Q: What chemical problem does this site pose for a binder?

A: The target is a putative SnoaL-like aldol condensation-catalyzing enzyme from Acidobacteriaceae, possibly one domain of it. The site mixes aromatic and aliphatic side chains with charged residues and loop backbone, so a binder must cover greasy surface while giving nearby polar groups suitable partners. Every structure and binding outcome discussed here is computed, not measured.

Q: The target sequence is: MSEENKRAAIAYFEKAINEFDTDTAIALHGGKHYKQHNPLIEDDWAGLKKFVGWLRDNHPEGRLHIKRAFADGDFVLLHSEWVRTPGERGEAVVDIVRFEDGKIVEHWDVVQPIPENPKNNNTMF

The starting minibinder is: NYPDLDAVARRYAEDGVAMQLIGKLKALARERAATPDGDTGVNADIDRMYDFVLFQLDFVMAMAD

The two are predicted to dock like this:
Amino acid sequence: MSEENKRAAIAYFEKAINEFDTDTAIALHGGKHYKQHNPLIEDDWAGLKKFVGWLRDNHPEGRLHIKRAFADGDFVLLHSEWVRTPGERGEAVVDIVRFEDGKIVEHWDVVQPIPENPKNNNTMF
Amino acid sequence: NYPDLDAVARRYAEDGVAMQLIGKLKALARERAATPDGDTGVNADIDRMYDFVLFQLDFVMAMAD
């Protein structure tokens, strides 16, 4: 269950964000409804489709590099690096999704720009 | 060229998320202007944050239109 949910979440983010294919991502992994907690994105699957469509149109070279994922109960957390433009310093991202019956129904995220001059050399990953 | 932030604020005055992002951009611009040119690392970090908030505002404006 939780290991299956972790694999599903990874596949979902790869399909939706890296391939800009929300229709397939939702068909394979999405529940009937989708509660969005990112305050910039409209609720439900329609909000996600608008966001991903905008990313495709404005940042088509953008890439999410999933570094690790954890599953606990119905939740999966993904720690990732997101780079909008190749060669630029990107953002550190934590995504959390909640599953019901093996399908994604809820999402949160936290995003932080990777600083140019960190106090240590360990990266944010 | 980036849009005039005062003009954007007038257009999106009723959008709380847009106004919060505009406020962040203005604060970063003030911080940038107050930072000595020789503090290139500090300036680079402010510019990184500005670019990220600008990305957020661009999306919010696109969805509101």
């Amino acid at each position: 269950m939780s290991e299956e949910n972790k694999r599903a979440a990874i596949a979902y983010f790869e399909k939706a964000i890296n391939e800009f294919d929300t229709d397939t991502a939702i068909a394979l992994h999405g529940g009937k409804h989708y509660k969005q907690h990112n305050p910039l994105i409209e609720d439900d699957w329609a909000g996600l489709k608008k966001f991903v469509g905008w990313l495709r149109d404005n940042h088509p070279e953008g890439r999410l590099h999933i570094k690790r994922a954890f599953a606990d109960g119905d939740f999966v957390l993904l720690h990732s690096e997101w780079v909008r433009t190749p060669g630029e310093r990107g953002e550190a991202v934590v995504d959390i999704v909640r599953f019901e019956d093996g399908k994604i129904v809820e999402h949160w995220d936290v995003v932080q720009p990777i600083p140019e001059n960190p106090k240590n050399n360990n990266t944010m990953f | 060229n980036y849009p005039d932030l005062d003009a954007v604020a007038r257009r999106y005055a009723e959008d709380g998320v847009a106004m919060q992002l505009i406020g962040k951009l203005k604060a970063l611009a003030r911080e940038r202007a107050a930072t000595p040119d020789g503090d290139t690392g500090v300036n680079a970090d402010i510019d990184r944050m500005y670019d990220f908030v600008l990305f957020q505002l661009d999306f919010v404006m696109a969805m509101a239109d």

How do they meet?

A: Through the binder's third helix. Its Gly41, Ala44 and Asp45 meet the target loop from Pro115 to Asn117. Further along, its Arg48 and Asp51 form salt bridges, and its Phe52, Phe55, Phe59 and Met63 lie against largely nonpolar surface.

Q: What happens in round one, with binder Met49 to Glu?

A: The mutation is predicted to strengthen binding, and it is carried forward. Methionine rests against target Pro113, whereas glutamate only grazes it. Binder Arg48 also ends up near the like charge of target Arg89. These contacts do not explain the gain.

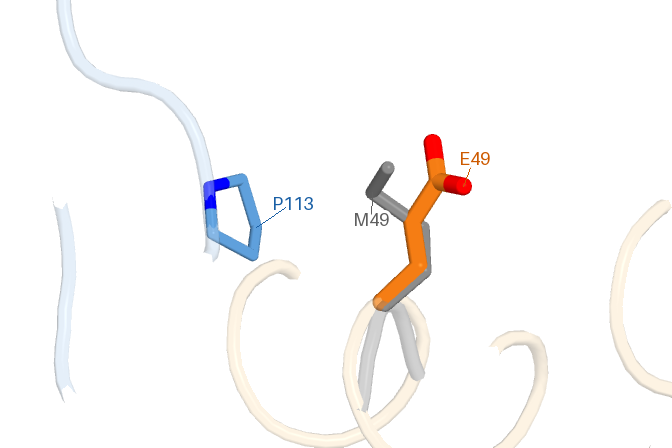
Binder Met49 to Glu beside target Pro113, with the old side chain gray, the new one orange and target residues blue. Dashes in these pictures mark polar contacts in a single prediction; the description keeps to bonds found in a majority of the models.

Q: What about binder Gly41 to Ala?

A: Predicted affinity holds level, so glycine stays. Both residues make a backbone hydrogen bond to target Asn117. Alanine's methyl group adds contact with that asparagine, apparently to little effect.

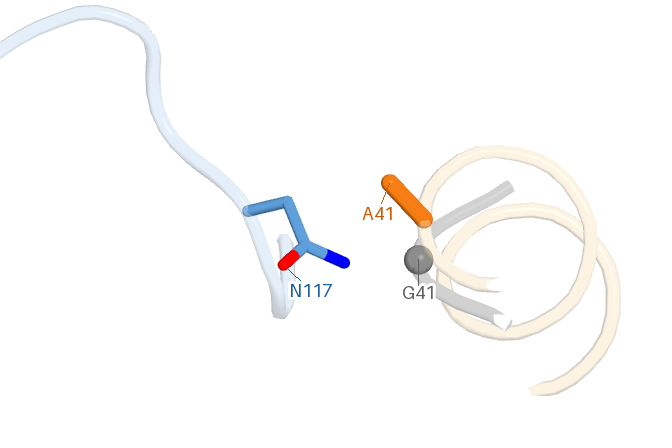
Binder Gly41 to Ala beside target Asn117.

Q: And binder Phe55 to Asp?

A: Binding is predicted to stay about the same, and phenylalanine remains. Its ring lies against target Trp54, Leu55, His59, Trp82 and Arg84. Aspartate instead hydrogen-bonds to His59 and forms a salt bridge with Arg84, while binder Asp58 loses its hold on target Trp54. The polar interactions seem to offset the lost nonpolar contact.

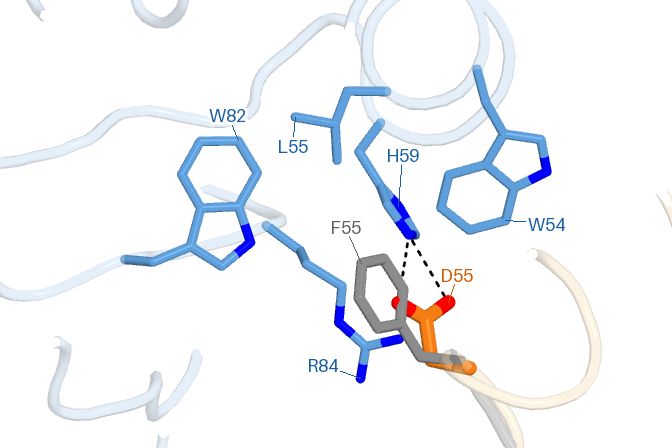
Binder Phe55 to Asp among target Trp54, Leu55, His59, Trp82 and Arg84.

Q: How do binder Val42 to Phe, Asp51 to Ser and Asp58 to Tyr fare together?

A: Predicted affinity falls sharply. Serine gives up the salt bridge to target Arg84, tyrosine only brushes target Trp54, and position 42 remains marginal to target Asn117. Binder Arg48 also loses its hydrogen bond to the backbone of target Arg89. The missing salt bridge is a plausible cause, but no mutation is isolated.

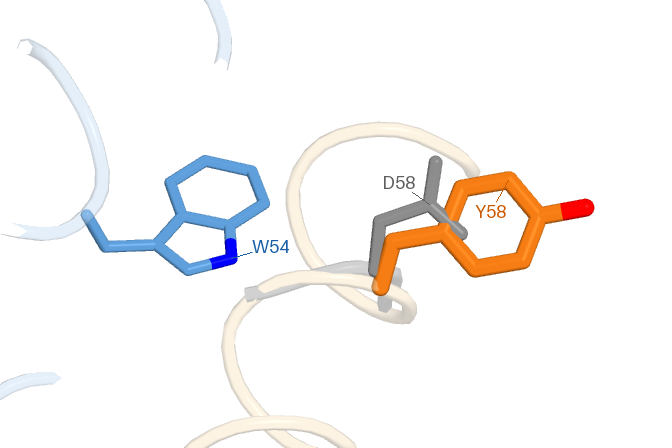
Binder Asp58 to Tyr beside target Trp54.

Q: What does binder Ala62 to Val do?

A: It is predicted to weaken binding. Alanine hardly reaches target Trp54, while valine sits against it, so added contact is not enough. One possible cost is that valine, which branches close to the backbone, suits a helix less well.

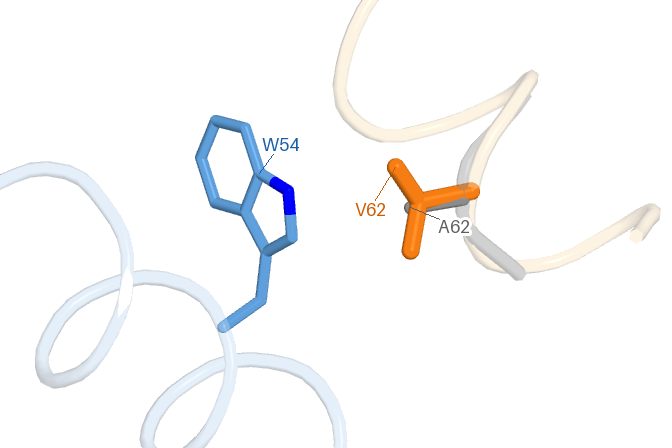
Binder Ala62 to Val beside target Trp54.

Q: What of binder Arg48 to Asn, Glu49 to Tyr and Phe55 to Leu?

A: A large fall in predicted affinity follows. Asparagine trades arginine's backbone hydrogen bonds to target Arg89 and Gly90 for one to Ile114, and tyrosine settles against target Pro113. Leucine keeps contact with target Trp54, His59 and Arg84, but not Leu55 or Trp82. Binder Asp45 also loses a hydrogen bond to the backbone of target Asn117, and binder Asp58 slips off target Trp54. The cost cannot be assigned to any one mutation.

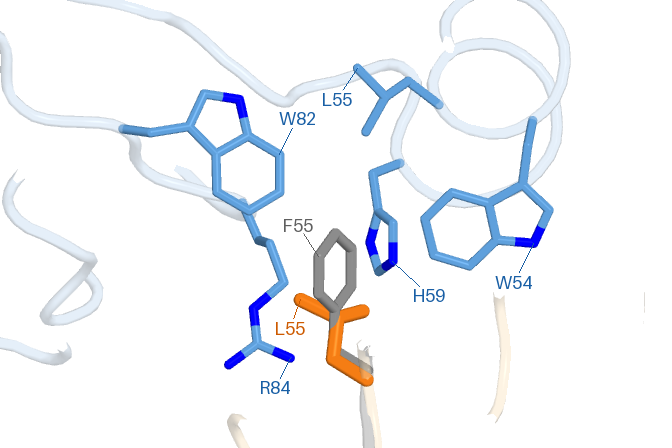
Binder Phe55 to Leu among target Trp54, Leu55, His59, Trp82 and Arg84.

Q: How about binder Gln20 to Tyr, Arg48 to Val and Phe55 to Asp?

A: Predicted affinity rises, making this the best design so far. Position 20, in the second helix, stays clear of the target. Valine gives up arginine's hydrogen bonds and only skims the target, but removes a positive charge from beside target Arg89. Asp55 again pairs with target His59 and Arg84, and binder Asp58 again loosens from target Trp54. Since Asp55 alone makes no difference, the gain probably involves the other mutations, perhaps through relief of charge repulsion.

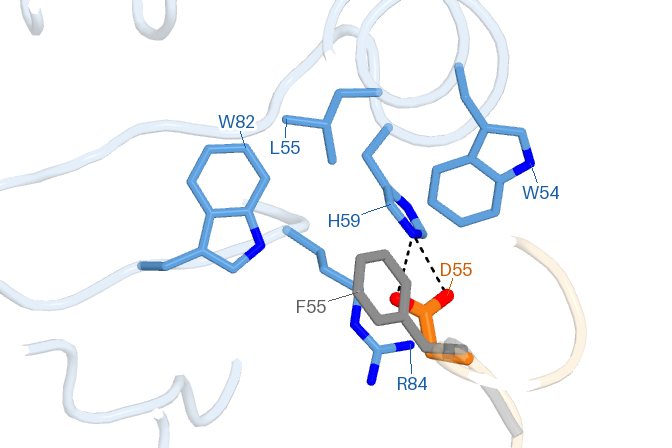
Binder Phe55 to Asp, shown with target Trp54, Leu55, His59, Trp82 and Arg84.

Q: What comes of binder Val8 to Leu, Asp37 to Ala and Asp58 to Asn?

A: The set is predicted to strengthen binding, and all three are kept. Position 8, in the first helix, and position 37, in a loop, have no lasting contact with the target before or after. Asn58 grazes target Trp54 as aspartate does. The contacts offer no explanation, though the binder's own stability or reduced negative charge could matter.

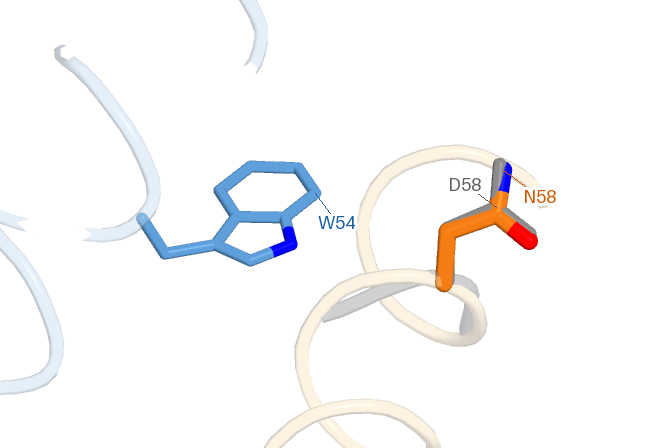
Binder Asp58 to Asn beside target Trp54.

Q: And binder Glu49 to Ile, Asp51 to Leu and Phe59 to Tyr?

A: Together they are predicted to weaken binding greatly. Isoleucine drifts away from target Pro113, and leucine cannot maintain the salt bridge to target Arg84. Binder Phe59 nestles among target Leu40, Ile41, Phe51 and Trp54; tyrosine keeps these contacts except Ile41. Its hydroxyl may suit that greasy pocket poorly, but the lost salt bridge is also a candidate.

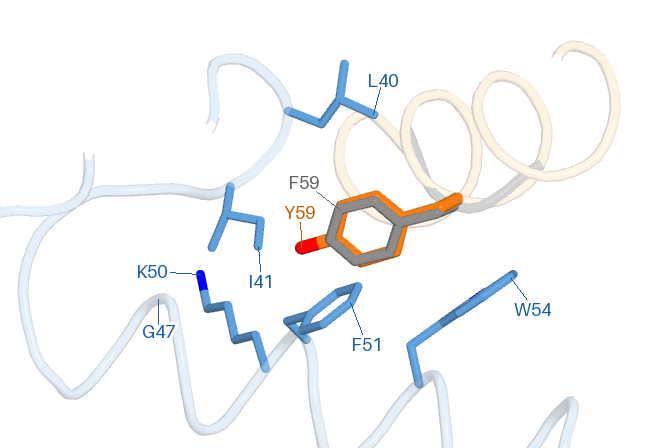
Binder Phe59 to Tyr among target Leu40, Ile41, Gly47, Lys50, Phe51 and Trp54.

Q: What about binder Glu49 to Leu, Asp55 to Tyr and Phe59 to Tyr?

A: Predicted affinity falls steeply. Leucine gains contact with target Pro113, and binder Asp45 with target Glu116. Tyr55 reaches target Trp54 but forfeits the hydrogen bond to His59 and the salt bridge to Arg84. Tyr59 again misses target Ile41. That repetition casts suspicion on Tyr59, although both rounds also remove an acid paired with target Arg84.

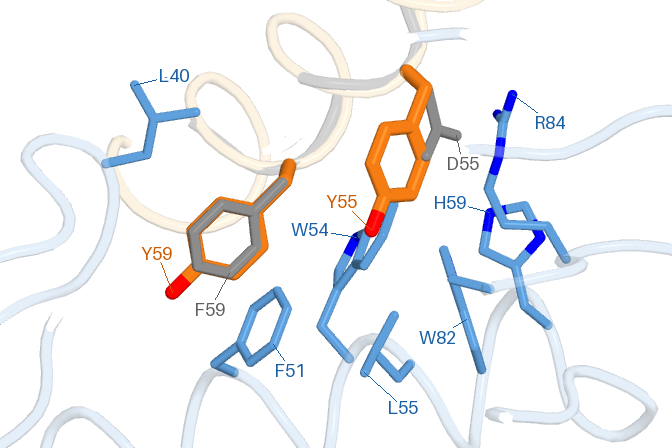
Binder Phe59 to Tyr and Asp55 to Tyr with target Leu40, Phe51, Trp54, Leu55, His59, Trp82 and Arg84.

Q: What does binder Phe59 to Thr do alone?

A: It is predicted to weaken binding severely. The complex can no longer be modelled with confidence, so no new contacts can be described. Small, polar threonine presumably cannot fill the ring's place among target Leu40, Ile41, Phe51 and Trp54.

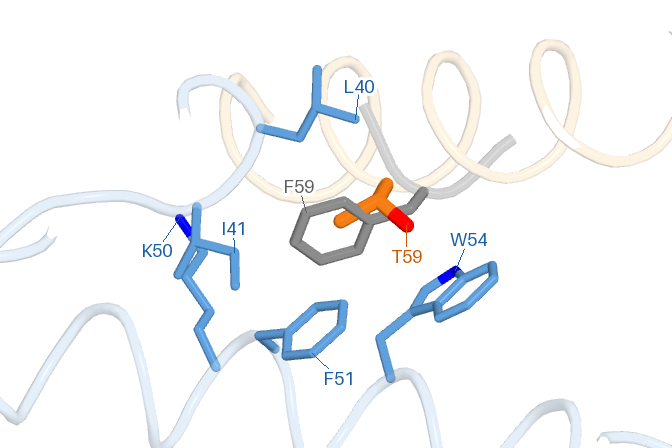
Binder Phe59 to Thr with target Leu40, Ile41, Lys50, Phe51 and Trp54.

Q: And binder Asp55 to Trp?

A: Predicted affinity falls. Tryptophan spreads across target Phe51, Trp54, Leu55, His59, Trp82 and Arg84 and still hydrogen-bonds to His59, but the salt bridge is gone. That loss is unlikely to be the whole reason, since phenylalanine matches aspartate in an earlier round without one. The larger ring may fit less comfortably.

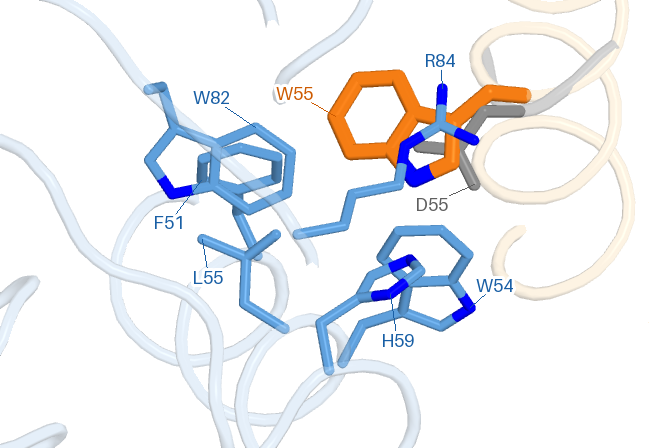
Binder Asp55 to Trp among target Phe51, Trp54, Leu55, His59, Trp82 and Arg84.

Q: How does binder Phe59 to Ile fare?

A: The predicted loss of affinity is large. Isoleucine retains target Phe51 and Trp54 but reaches neither Leu40 nor Ile41. The neighbors shift too: binder Asn58 and Ala62 meet target Trp54, binder Met63 leaves it, and binder Asp55 nears the like charge of target Glu91. Greasiness alone seems insufficient; the pocket appears to need phenylalanine's size and flat shape.

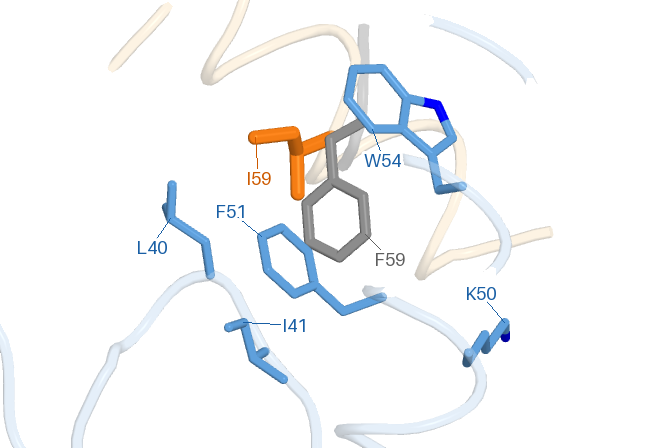
Binder Phe59 to Ile with target Leu40, Ile41, Lys50, Phe51 and Trp54.

Q: What follows from binder Leu21 to Tyr, Glu49 to Pro and Phe52 to Trp?

A: Predicted affinity plunges, and no reliable binding arrangement emerges. Beforehand, Leu21 brushes target Leu40, Glu49 brushes Pro113, and Phe52 lies against Glu91, Val111 and Pro113. Proline could disrupt the helix and the larger rings could crowd their surroundings, but these effects cannot be separated.

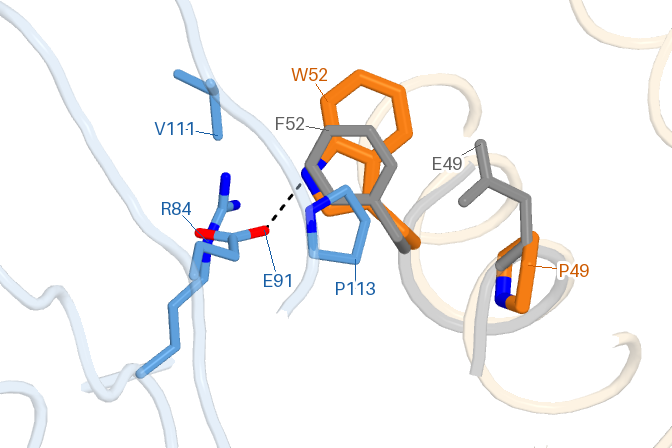
Binder Phe52 to Trp and Glu49 to Pro with target Arg84, Glu91, Val111 and Pro113.

Q: What about binder Glu49 to Asp?

A: Predicted affinity is essentially unchanged, and glutamate stays. Either acid only grazes target Pro113, which suggests that the side chain's exact length matters little.

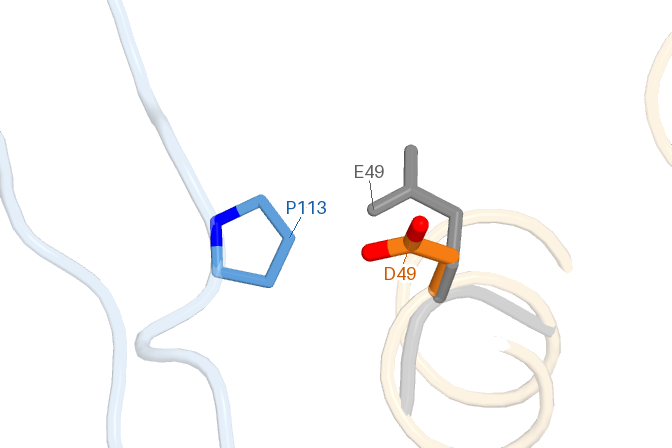
Binder Glu49 to Asp beside target Pro113.

Q: And binder Leu21 to Thr, Val48 to Ser and Glu49 to Ala?

A: This combination is predicted to weaken binding considerably. Positions 21 and 49 still just brush target Leu40 and Pro113, while serine keeps only Ile114 among valine's light contacts. Binder Asp45 gains target Pro115 but loses a hydrogen bond and close contact with Asn117, and binder Ala44 leaves target Glu116. A loosened grip on that loop may be responsible, though no mutation is singled out.

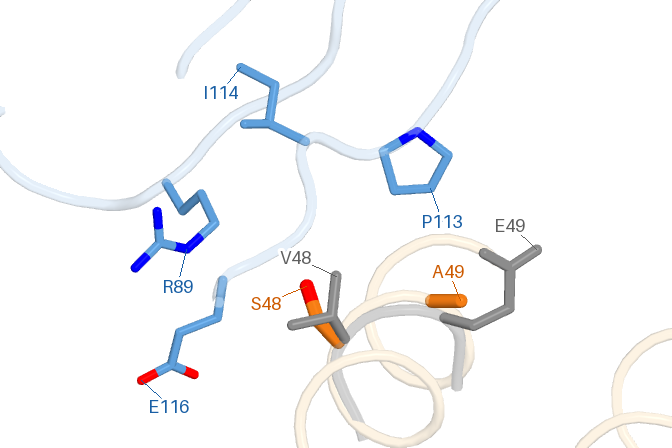
Binder Val48 to Ser and Glu49 to Ala with target Arg89, Pro113, Ile114 and Glu116.

Q: What happens with binder Phe52 to Ala, Asp55 to Glu and Phe59 to Leu?

A: Predicted affinity falls a long way, and the binder's placement becomes uncertain. The mutations remove the rings lying against target Val111 and Phe51 and lengthen the acid facing target Arg84. Losing Phe59 may be enough, judging from its single replacements, so little can be concluded about the other two.

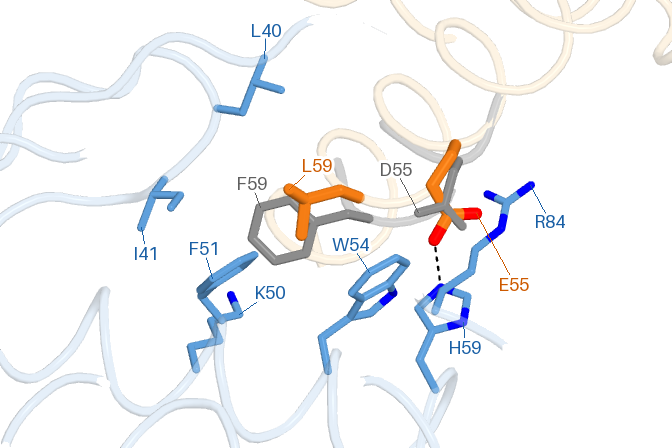
Binder Phe59 to Leu and Asp55 to Glu with target Leu40, Ile41, Lys50, Phe51, Trp54, His59 and Arg84.

Q: Which design is best overall?

A: The one from round eight, carrying Val8 to Leu, Gln20 to Tyr, Asp37 to Ala, Arg48 to Val, Met49 to Glu, Phe55 to Asp and Asp58 to Asn. It is predicted to bind far more strongly than the start, with a confidently modelled interface.

Its sequence is: NYPDLDALARRYAEDGVAMYLIGKLKALARERAATPAGDTGVNADIDVEYDFVLDQLNFVMAMAD

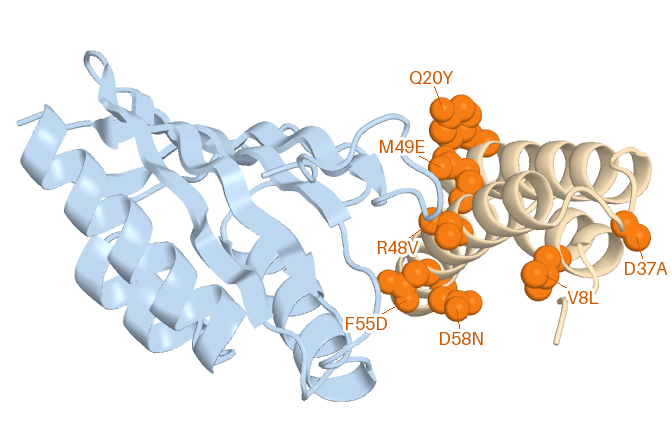
The final complex, with the target pale blue, the binder pale orange and side chains that differ from the start as orange spheres.

Q: What does this target want from a binder?

A: The predictions most clearly favor phenylalanine at binder position 59, filling the pocket of target Leu40, Ile41, Phe51 and Trp54. Around it, binder Gln56 and Val60 cover target Leu40, and binder Met63 covers target Lys50 and Trp54. Binder Phe52 lies over target Val111 and Pro113, though it is never changed alone.

The favored polar arrangement has binder Asp51 and Asp55 facing target Arg84, although phenylalanine does about as well at 55. Binder Gly41, Ala44 and Asp45 hold the target loop at Glu116 and Asn117. An acid is preferred to methionine at binder position 49, and valine at 48 is part of a favorable combination.

The predictions argue against smaller side chains at binder position 59, tryptophan at 55 and valine at 62, and less directly against tyrosine at 59 or losing the acid at 51. Extra contact alone does not reliably raise predicted affinity here.